The target is a putative pre-16S rRNA nuclease from a Chloroflexota bacterium, possibly just one domain of it.

Target sequence: MRWIGVDYGESYIGVAVSNDNNTMAIPKEIILFNNHIMFFTSMLELDAFQGFVVGLPMHLSGHEGVLAEKARKFGTHLNEQFKLKIIYEDERLTSKQSESIPRKKKARYDDIAASIILQQYLDRK

Starting nanobody (both chains are numbered sequentially): QVQLQESGGGLVQPGGSLRLSCAASGSISSYTAMGWYRQPPGKQREWVATITRSGKTIYADSVKGRFAISRDNAKNTVYLQMNDLKPEDTAVYYCNAAELFRGSWGQGTQVTVSS

Modelled complex:
Amino acid sequence: MRWIGVDYGESYIGVAVSNDNNTMAIPKEIILFNNHIMFFTSMLELDAFQGFVVGLPMHLSGHEGVLAEKARKFGTHLNEQFKLKIIYEDERLTSKQSESIPRKKKARYDDIAASIILQQYLDRK
Amino acid sequence: QVQLQESGGGLVQPGGSLRLSCAASGSISSYTAMGWYRQPPGKQREWVATITRSGKTIYADSVKGRFAISRDNAKNTVYLQMNDLKPEDTAVYYCNAAELFRGSWGQGTQVTVSS
């Protein structure tokens, strides 16, 4: 079963999905935060997924700040709402990779960031 | 895309009930989910309830046990039964269909809970 990659933000959420073999992360969508329940409910109605991979925006030292704490609370919320596994993925290396990935024509990169987060998880599995 | 029209709002006393309706211009059974949102005065729009095509319902914590979402596919209508209304439920209520990019929004229907 496939995974859903998530780049958490207070205004926007980036979304990615894995391919059927769980070897490639594919950027899916950038959604308003307020739409995430309906968006993920719709996705899960169409297809089976085993869980969410949520990025943690950690300090380079490895300390978790306010942003990482909010991302963990969001992951807890996703587990409570959808009863799916939550994997947290350290974002300290993902920003370097985003510079090398082709961008969509949209001005924002949240779905690409979500795909980088998800790809990092898929590569270490 | 479907056009959505909300109705059934009004002024109600605390503890009262209202039933909101959302009439769709096309088949609602083709959408994976339908939902209700609300915008309280001076606040951002917030999610209230969702019903899936398969009939699963989910609610915001603030309305659990008081609100019930339902649908009638033959009438292409989604309902929100609101019971035990409180002043904090005062808002413009919007219906929405699941959209991968953005939702379709109507004018909404005003609900005011005041003594």

All structures and changes in binding described here were predicted by computer, and none were measured.

## Variant 1: T32->N

The edit T32->N, in the binder's CDR1, gave a much poorer predicted binder than the starting design, which remained the incumbent (the best design so far). T32 had hydrogen-bonded to target S42 and rested against S42 and L46. Asparagine can also form hydrogen bonds, but lacks threonine's methyl group and branched shape. That difference may have mattered, though the variant could not be reliably placed on the target.

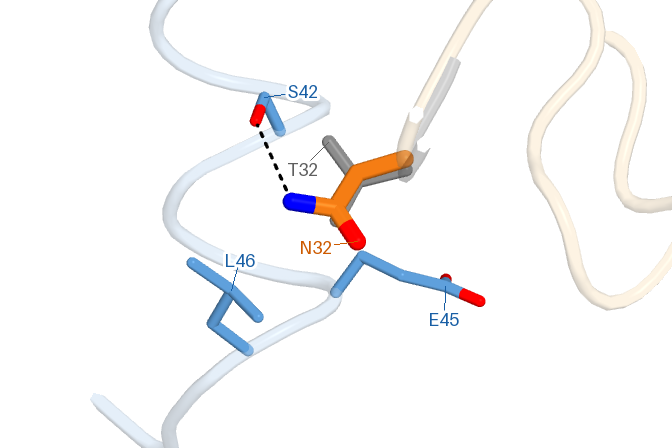
T32->N beside target S42, E45 and L46, with the old side chain in gray, the new one in orange and target residues in blue. Only one of the repeated predictions is pictured each time, with dashes for its possible hydrogen bonds; the text goes by what most predictions agree on, which may be fewer bonds.

## Variant 2: T32->K

At the same position, T32->K was computed to be strongly unfavorable, and no dependable binding mode emerged. A long, charged lysine was probably a poor substitute for the compact threonine lying against the target's helix at S42 and L46.

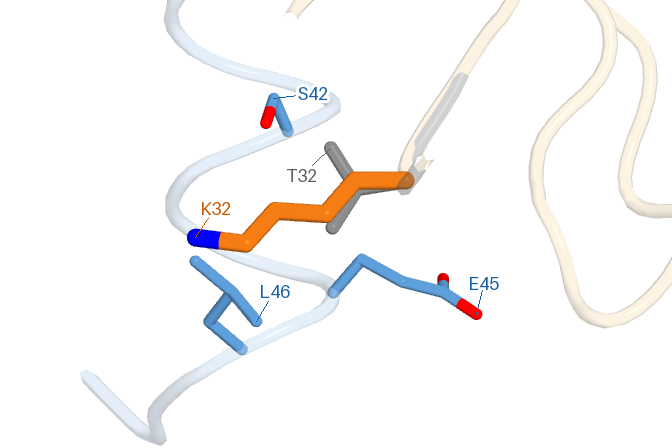
T32->K overlaid on the earlier design's pose, with target S42, E45 and L46.

## Variant 3: S54->Y

With S54->Y in CDR2, the nanobody was expected to be a far weaker binder. S54 had hydrogen-bonded to target E45 through both its backbone and its side chain. Tyrosine carries its hydroxyl at the far end of a bulky ring, so it likely could not reproduce that close arrangement. Its own position remained uncertain.

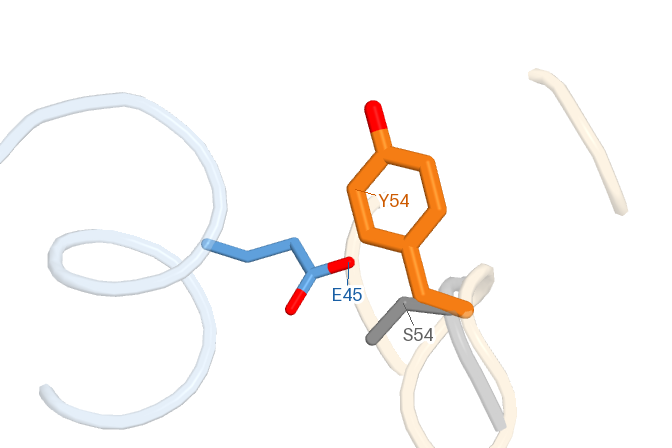
S54->Y laid onto the earlier design's pose, next to target E45.

## Variant 4: T32->H and L100->D

Pairing T32->H with the CDR3 edit L100->D produced a much poorer predicted binder, without a trustworthy complex. Histidine put a ring in place of the threonine that bonded to target S42, while aspartate brought negative charge where L100 had grazed target E29 and F39. Either could have been responsible.

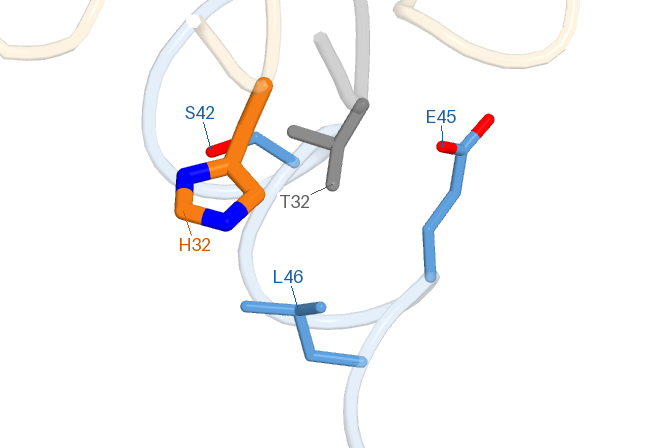
T32->H with target S42, E45 and L46.

## Variant 5: G103->N

G103->N, in CDR3, left predicted binding essentially unchanged and was not kept. The glycine had no consistent contact with the target, and the asparagine only brushed target N35. Elsewhere, binder T50 gained contact with target M38, while binder L100 met M43 and formed a backbone hydrogen bond to S42. These additions brought no clear benefit.

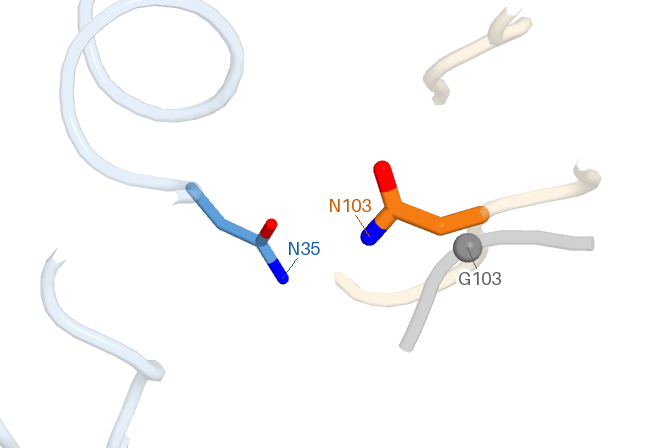
G103->N near target N35.

## Variant 6: T52->A and R53->H

The CDR2 edits T52->A and R53->H together made a far better predicted binder, which became the incumbent. A52 still lay against target E45, as the threonine had. H53 kept arginine's light touch on E45 but lost that on L46.

The gains appeared nearby: binder A33 now sat against target M38 and T41, and binder T50 reached M38. A smaller residue at 52 may have let the nanobody settle closer to the helix, although this variant alone could not separate the two edits.

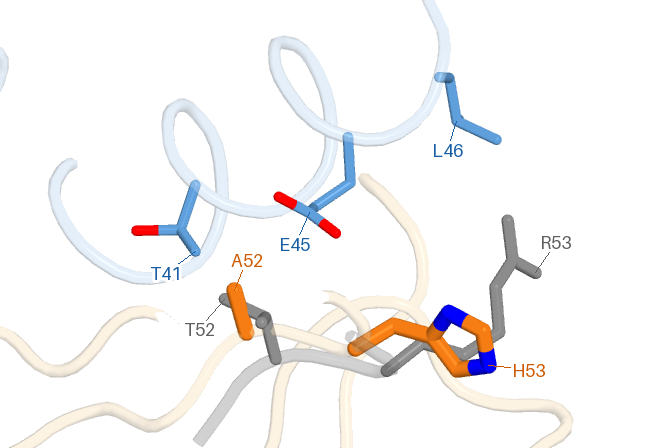
T52->A and R53->H with target T41, E45 and L46.

## Variant 7: M34->D and G35->L

Combining M34->D and G35->L at the end of CDR1 was computed to be highly unfavorable. Both original binder residues had only skimmed target M38, and the variant had no reliable placement. The methionine at this position usually points into a nanobody's core, where a charge would be costly, and leucine needs much more room than glycine. The cause could therefore have been folding, crowding or both.

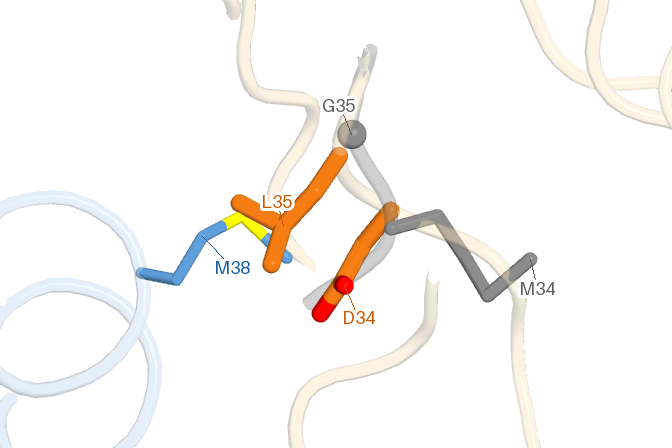
G35->L and M34->D overlaid on the earlier design's pose, with target M38.

## Variant 8: H53->R

H53->R restored the original arginine and was expected to give a stronger binder, so it was carried forward. R53 again lightly touched target L46 as well as E45. Its positive charge may suit the nearby glutamate, though no salt bridge was seen.

The new incumbent differed from the start only by T52->A, which identified the alanine as the source of the earlier large gain.

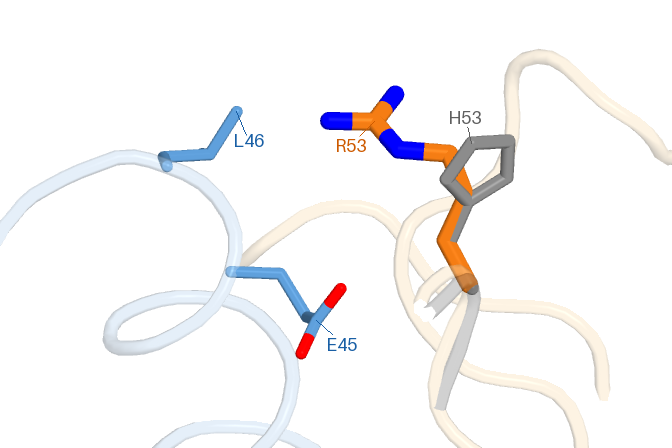
H53->R beside target E45 and L46.

## Variant 9: A52->E and A98->D

A much poorer predicted binder resulted from A52->E together with A98->D in CDR3. A52 had rested on target E45, and A98 had been at the fringe of target M38 and S42. The new contacts could not be established, but glutamate at 52 plausibly added both bulk and repulsion beside E45, while aspartate at 98 may have been hard to accommodate near a methionine. Neither edit was tested alone.

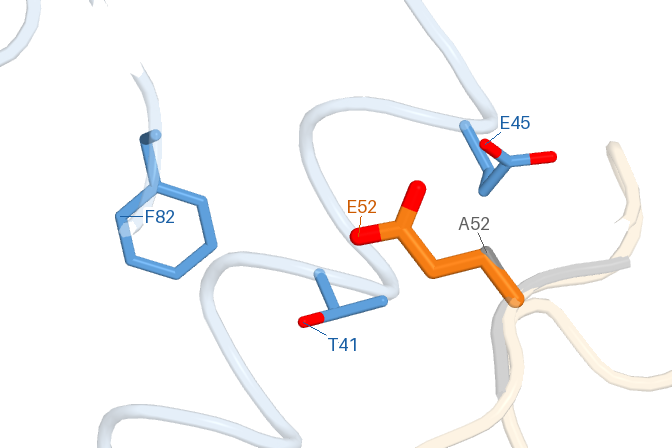
A52->E laid onto the earlier design's pose, with target T41, E45 and F82.

## Variant 10: T50->F and F101->V

The variant carrying T50->F in CDR2 and F101->V in CDR3 was expected to be a far weaker binder, and its orientation on the target was unresolved. T50 had fitted against target M38 and T41, where a phenyl ring may have been too large. Valine, meanwhile, shortened the side chain that had leaned on target E29. Their separate effects were unknown.

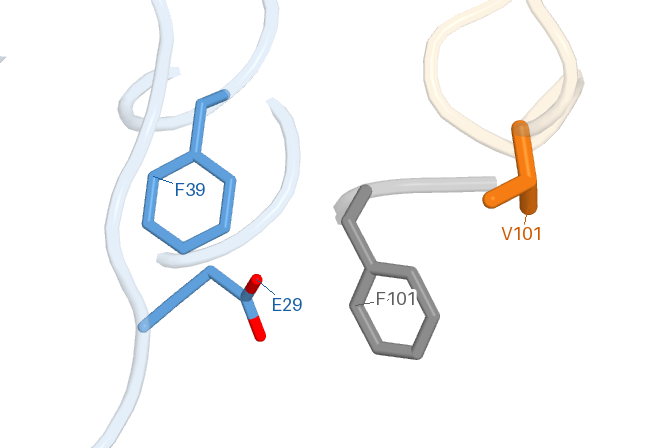
F101->V overlaid on the earlier design's pose, near target E29 and F39.

## Variant 11: G35->E and I58->V

G35->E and the CDR2 edit I58->V were jointly computed to be very unfavorable, yielding no credible complex. Valine trimmed a side chain that had lain against target Q81 and F82, and glutamate added size and charge close to target M38. Both variants that enlarged binder G35 fared badly, suggesting limited room there, but each carried a second edit.

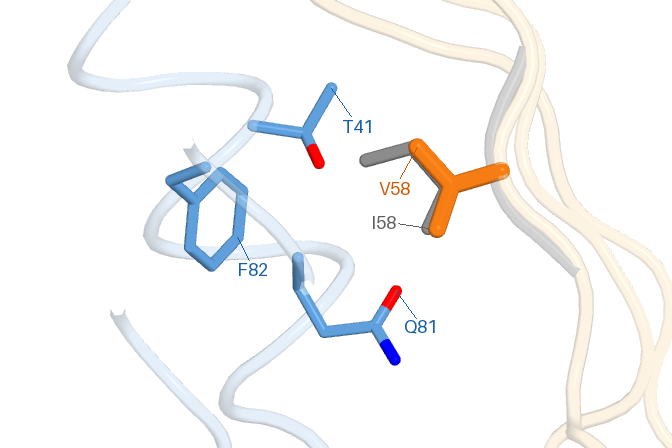
I58->V laid onto the earlier design's pose, with target T41, Q81 and F82.

## Variant 12: T32->E

T32->E made the nanobody a much poorer predicted binder. E32 still contacted target S42, E45 and L46, but lost threonine's hydrogen bond to S42 and placed a negative charge near E45. Binder L100 also lost its contact and backbone hydrogen bond with S42, and binder N96 came away from M38.

New hydrogen bonds from binder Y37 to target N35 and from binder K56 to the backbone of target Q81 did not compensate, nor did binder I58 meeting target I37. The grip around S42 apparently mattered more.

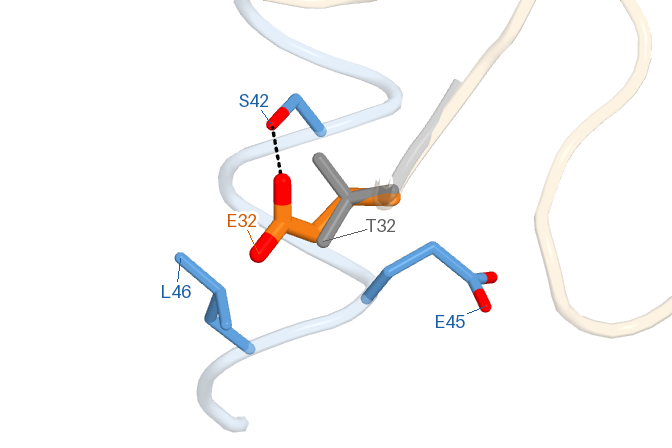
T32->E among target S42, E45 and L46.

## Variant 13: T32->D and K56->R

Introducing T32->D with K56->R in CDR2 was computed to be strongly unfavorable. D32 kept the hydrogen bond to target S42 and the contact with L46, but no longer lay against E45. Binder L100 lost its side-chain contact with S42, while binder F101 gained target K28 and F39. At 56, a glancing contact shifted from target Q81 and F82 to F82 and K83.

Preserving the hydrogen bond was not enough. Aspartate's charge near E45 was a plausible cause, though R56 may have contributed.

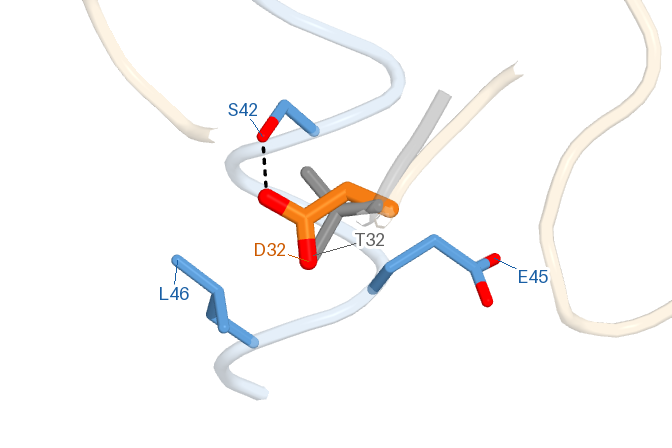
T32->D with target S42, E45 and L46.

## Variant 14: F101->I

The single edit F101->I gave a better predicted binder and joined A52 in the incumbent. Phenylalanine had rested on E29, in a strand of the target. Isoleucine kept that contact and also engaged target F39 in the neighboring helix. Its branched, nonpolar side chain may have fitted between the two better than a flat ring.

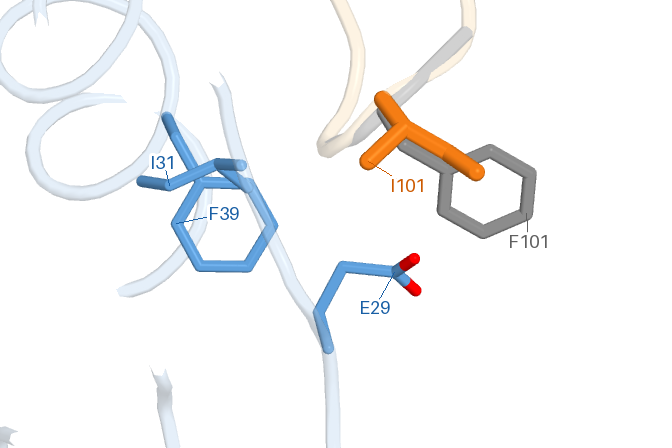
F101->I beside target E29, I31 and F39.

## Variant 15: T32->L and I101->L

With both T32->L and I101->L, the design was expected to be a weaker binder, though the drop was milder than in the earlier variants at 32. L32 retained contact with target S42, E45 and L46 but could not make the side-chain hydrogen bond. L101 touched target E29 and F39, just as isoleucine had. The missing bond was a reasonable suspect, but the altered shape at 101 could also have counted.

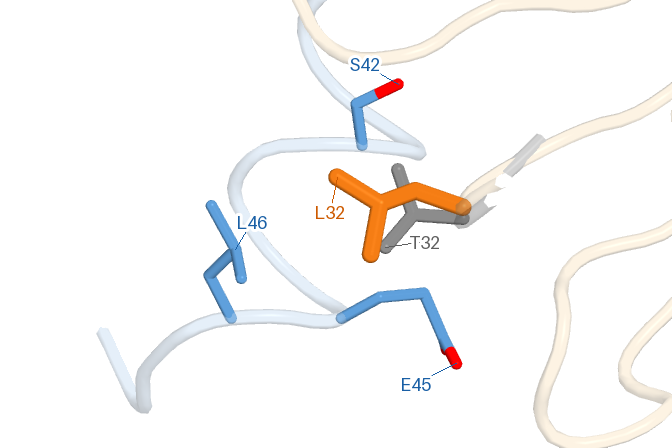
T32->L against target S42, E45 and L46.

## Variant 16: Y59->I

Y59->I, in CDR2, was computed to be about neutral, and the incumbent stayed. Both side chains made only fleeting contact with target Q81, which probably explained the indifference. Neighboring binder I58 picked up target I37 without a clear benefit.

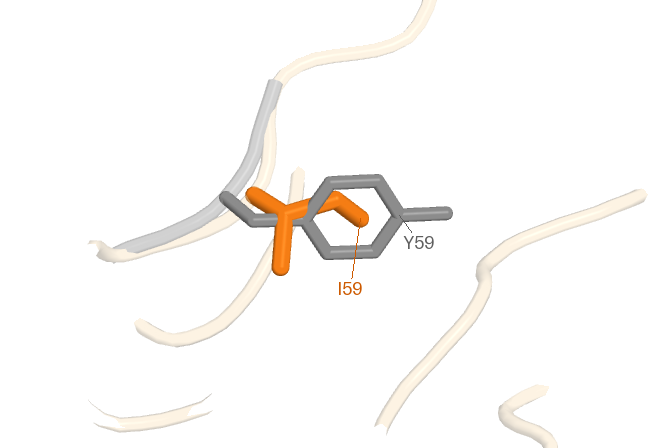
Y59->I, with no target residue close enough to be drawn.

## What this target wants

The best design overall carried T52->A and F101->I. It was a far better predicted binder than the start, with a confidently modelled interface.

Final sequence: QVQLQESGGGLVQPGGSLRLSCAASGSISSYTAMGWYRQPPGKQREWVATIARSGKTIYADSVKGRFAISRDNAKNTVYLQMNDLKPEDTAVYYCNAAELIRGSWGQGTQVTVSS

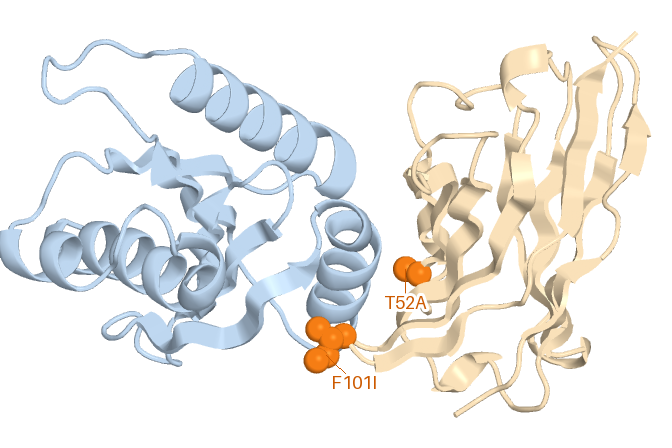
The final complex, with the target in pale blue, the binder in pale orange and side chains that differ from the start as orange spheres.

The predictions favor a close fit along the target helix from I37 to L46. Binder A33, T50, N96 and A98 gathered around target M38, and L100 covered F39, S42, M43 and L46 while hydrogen-bonding to S42 through its backbone. Framework residues helped too: Y37 and R45 hydrogen-bonded to target N34, and W47 lay on I37. Binder I58 extended the interface to target Q81 and F82, although most of these supporting positions were never edited individually.

The clearest predicted preferences are for small side chains facing the helix: threonine at binder 32 to bond with target S42, alanine at 52 against E45, and serine at 54 to bond with E45. Arginine is favored over histidine at 53, and isoleucine over phenylalanine at 101, where the binder meets target E29 and F39.

The predictions argue against replacing T32 or putting a large ring at 54. More tentatively, since the evidence largely came from paired edits, they discourage bulk at 35 and 50 and acidic side chains facing this helix. The edits at peripheral positions 59 and 103 made little predicted difference.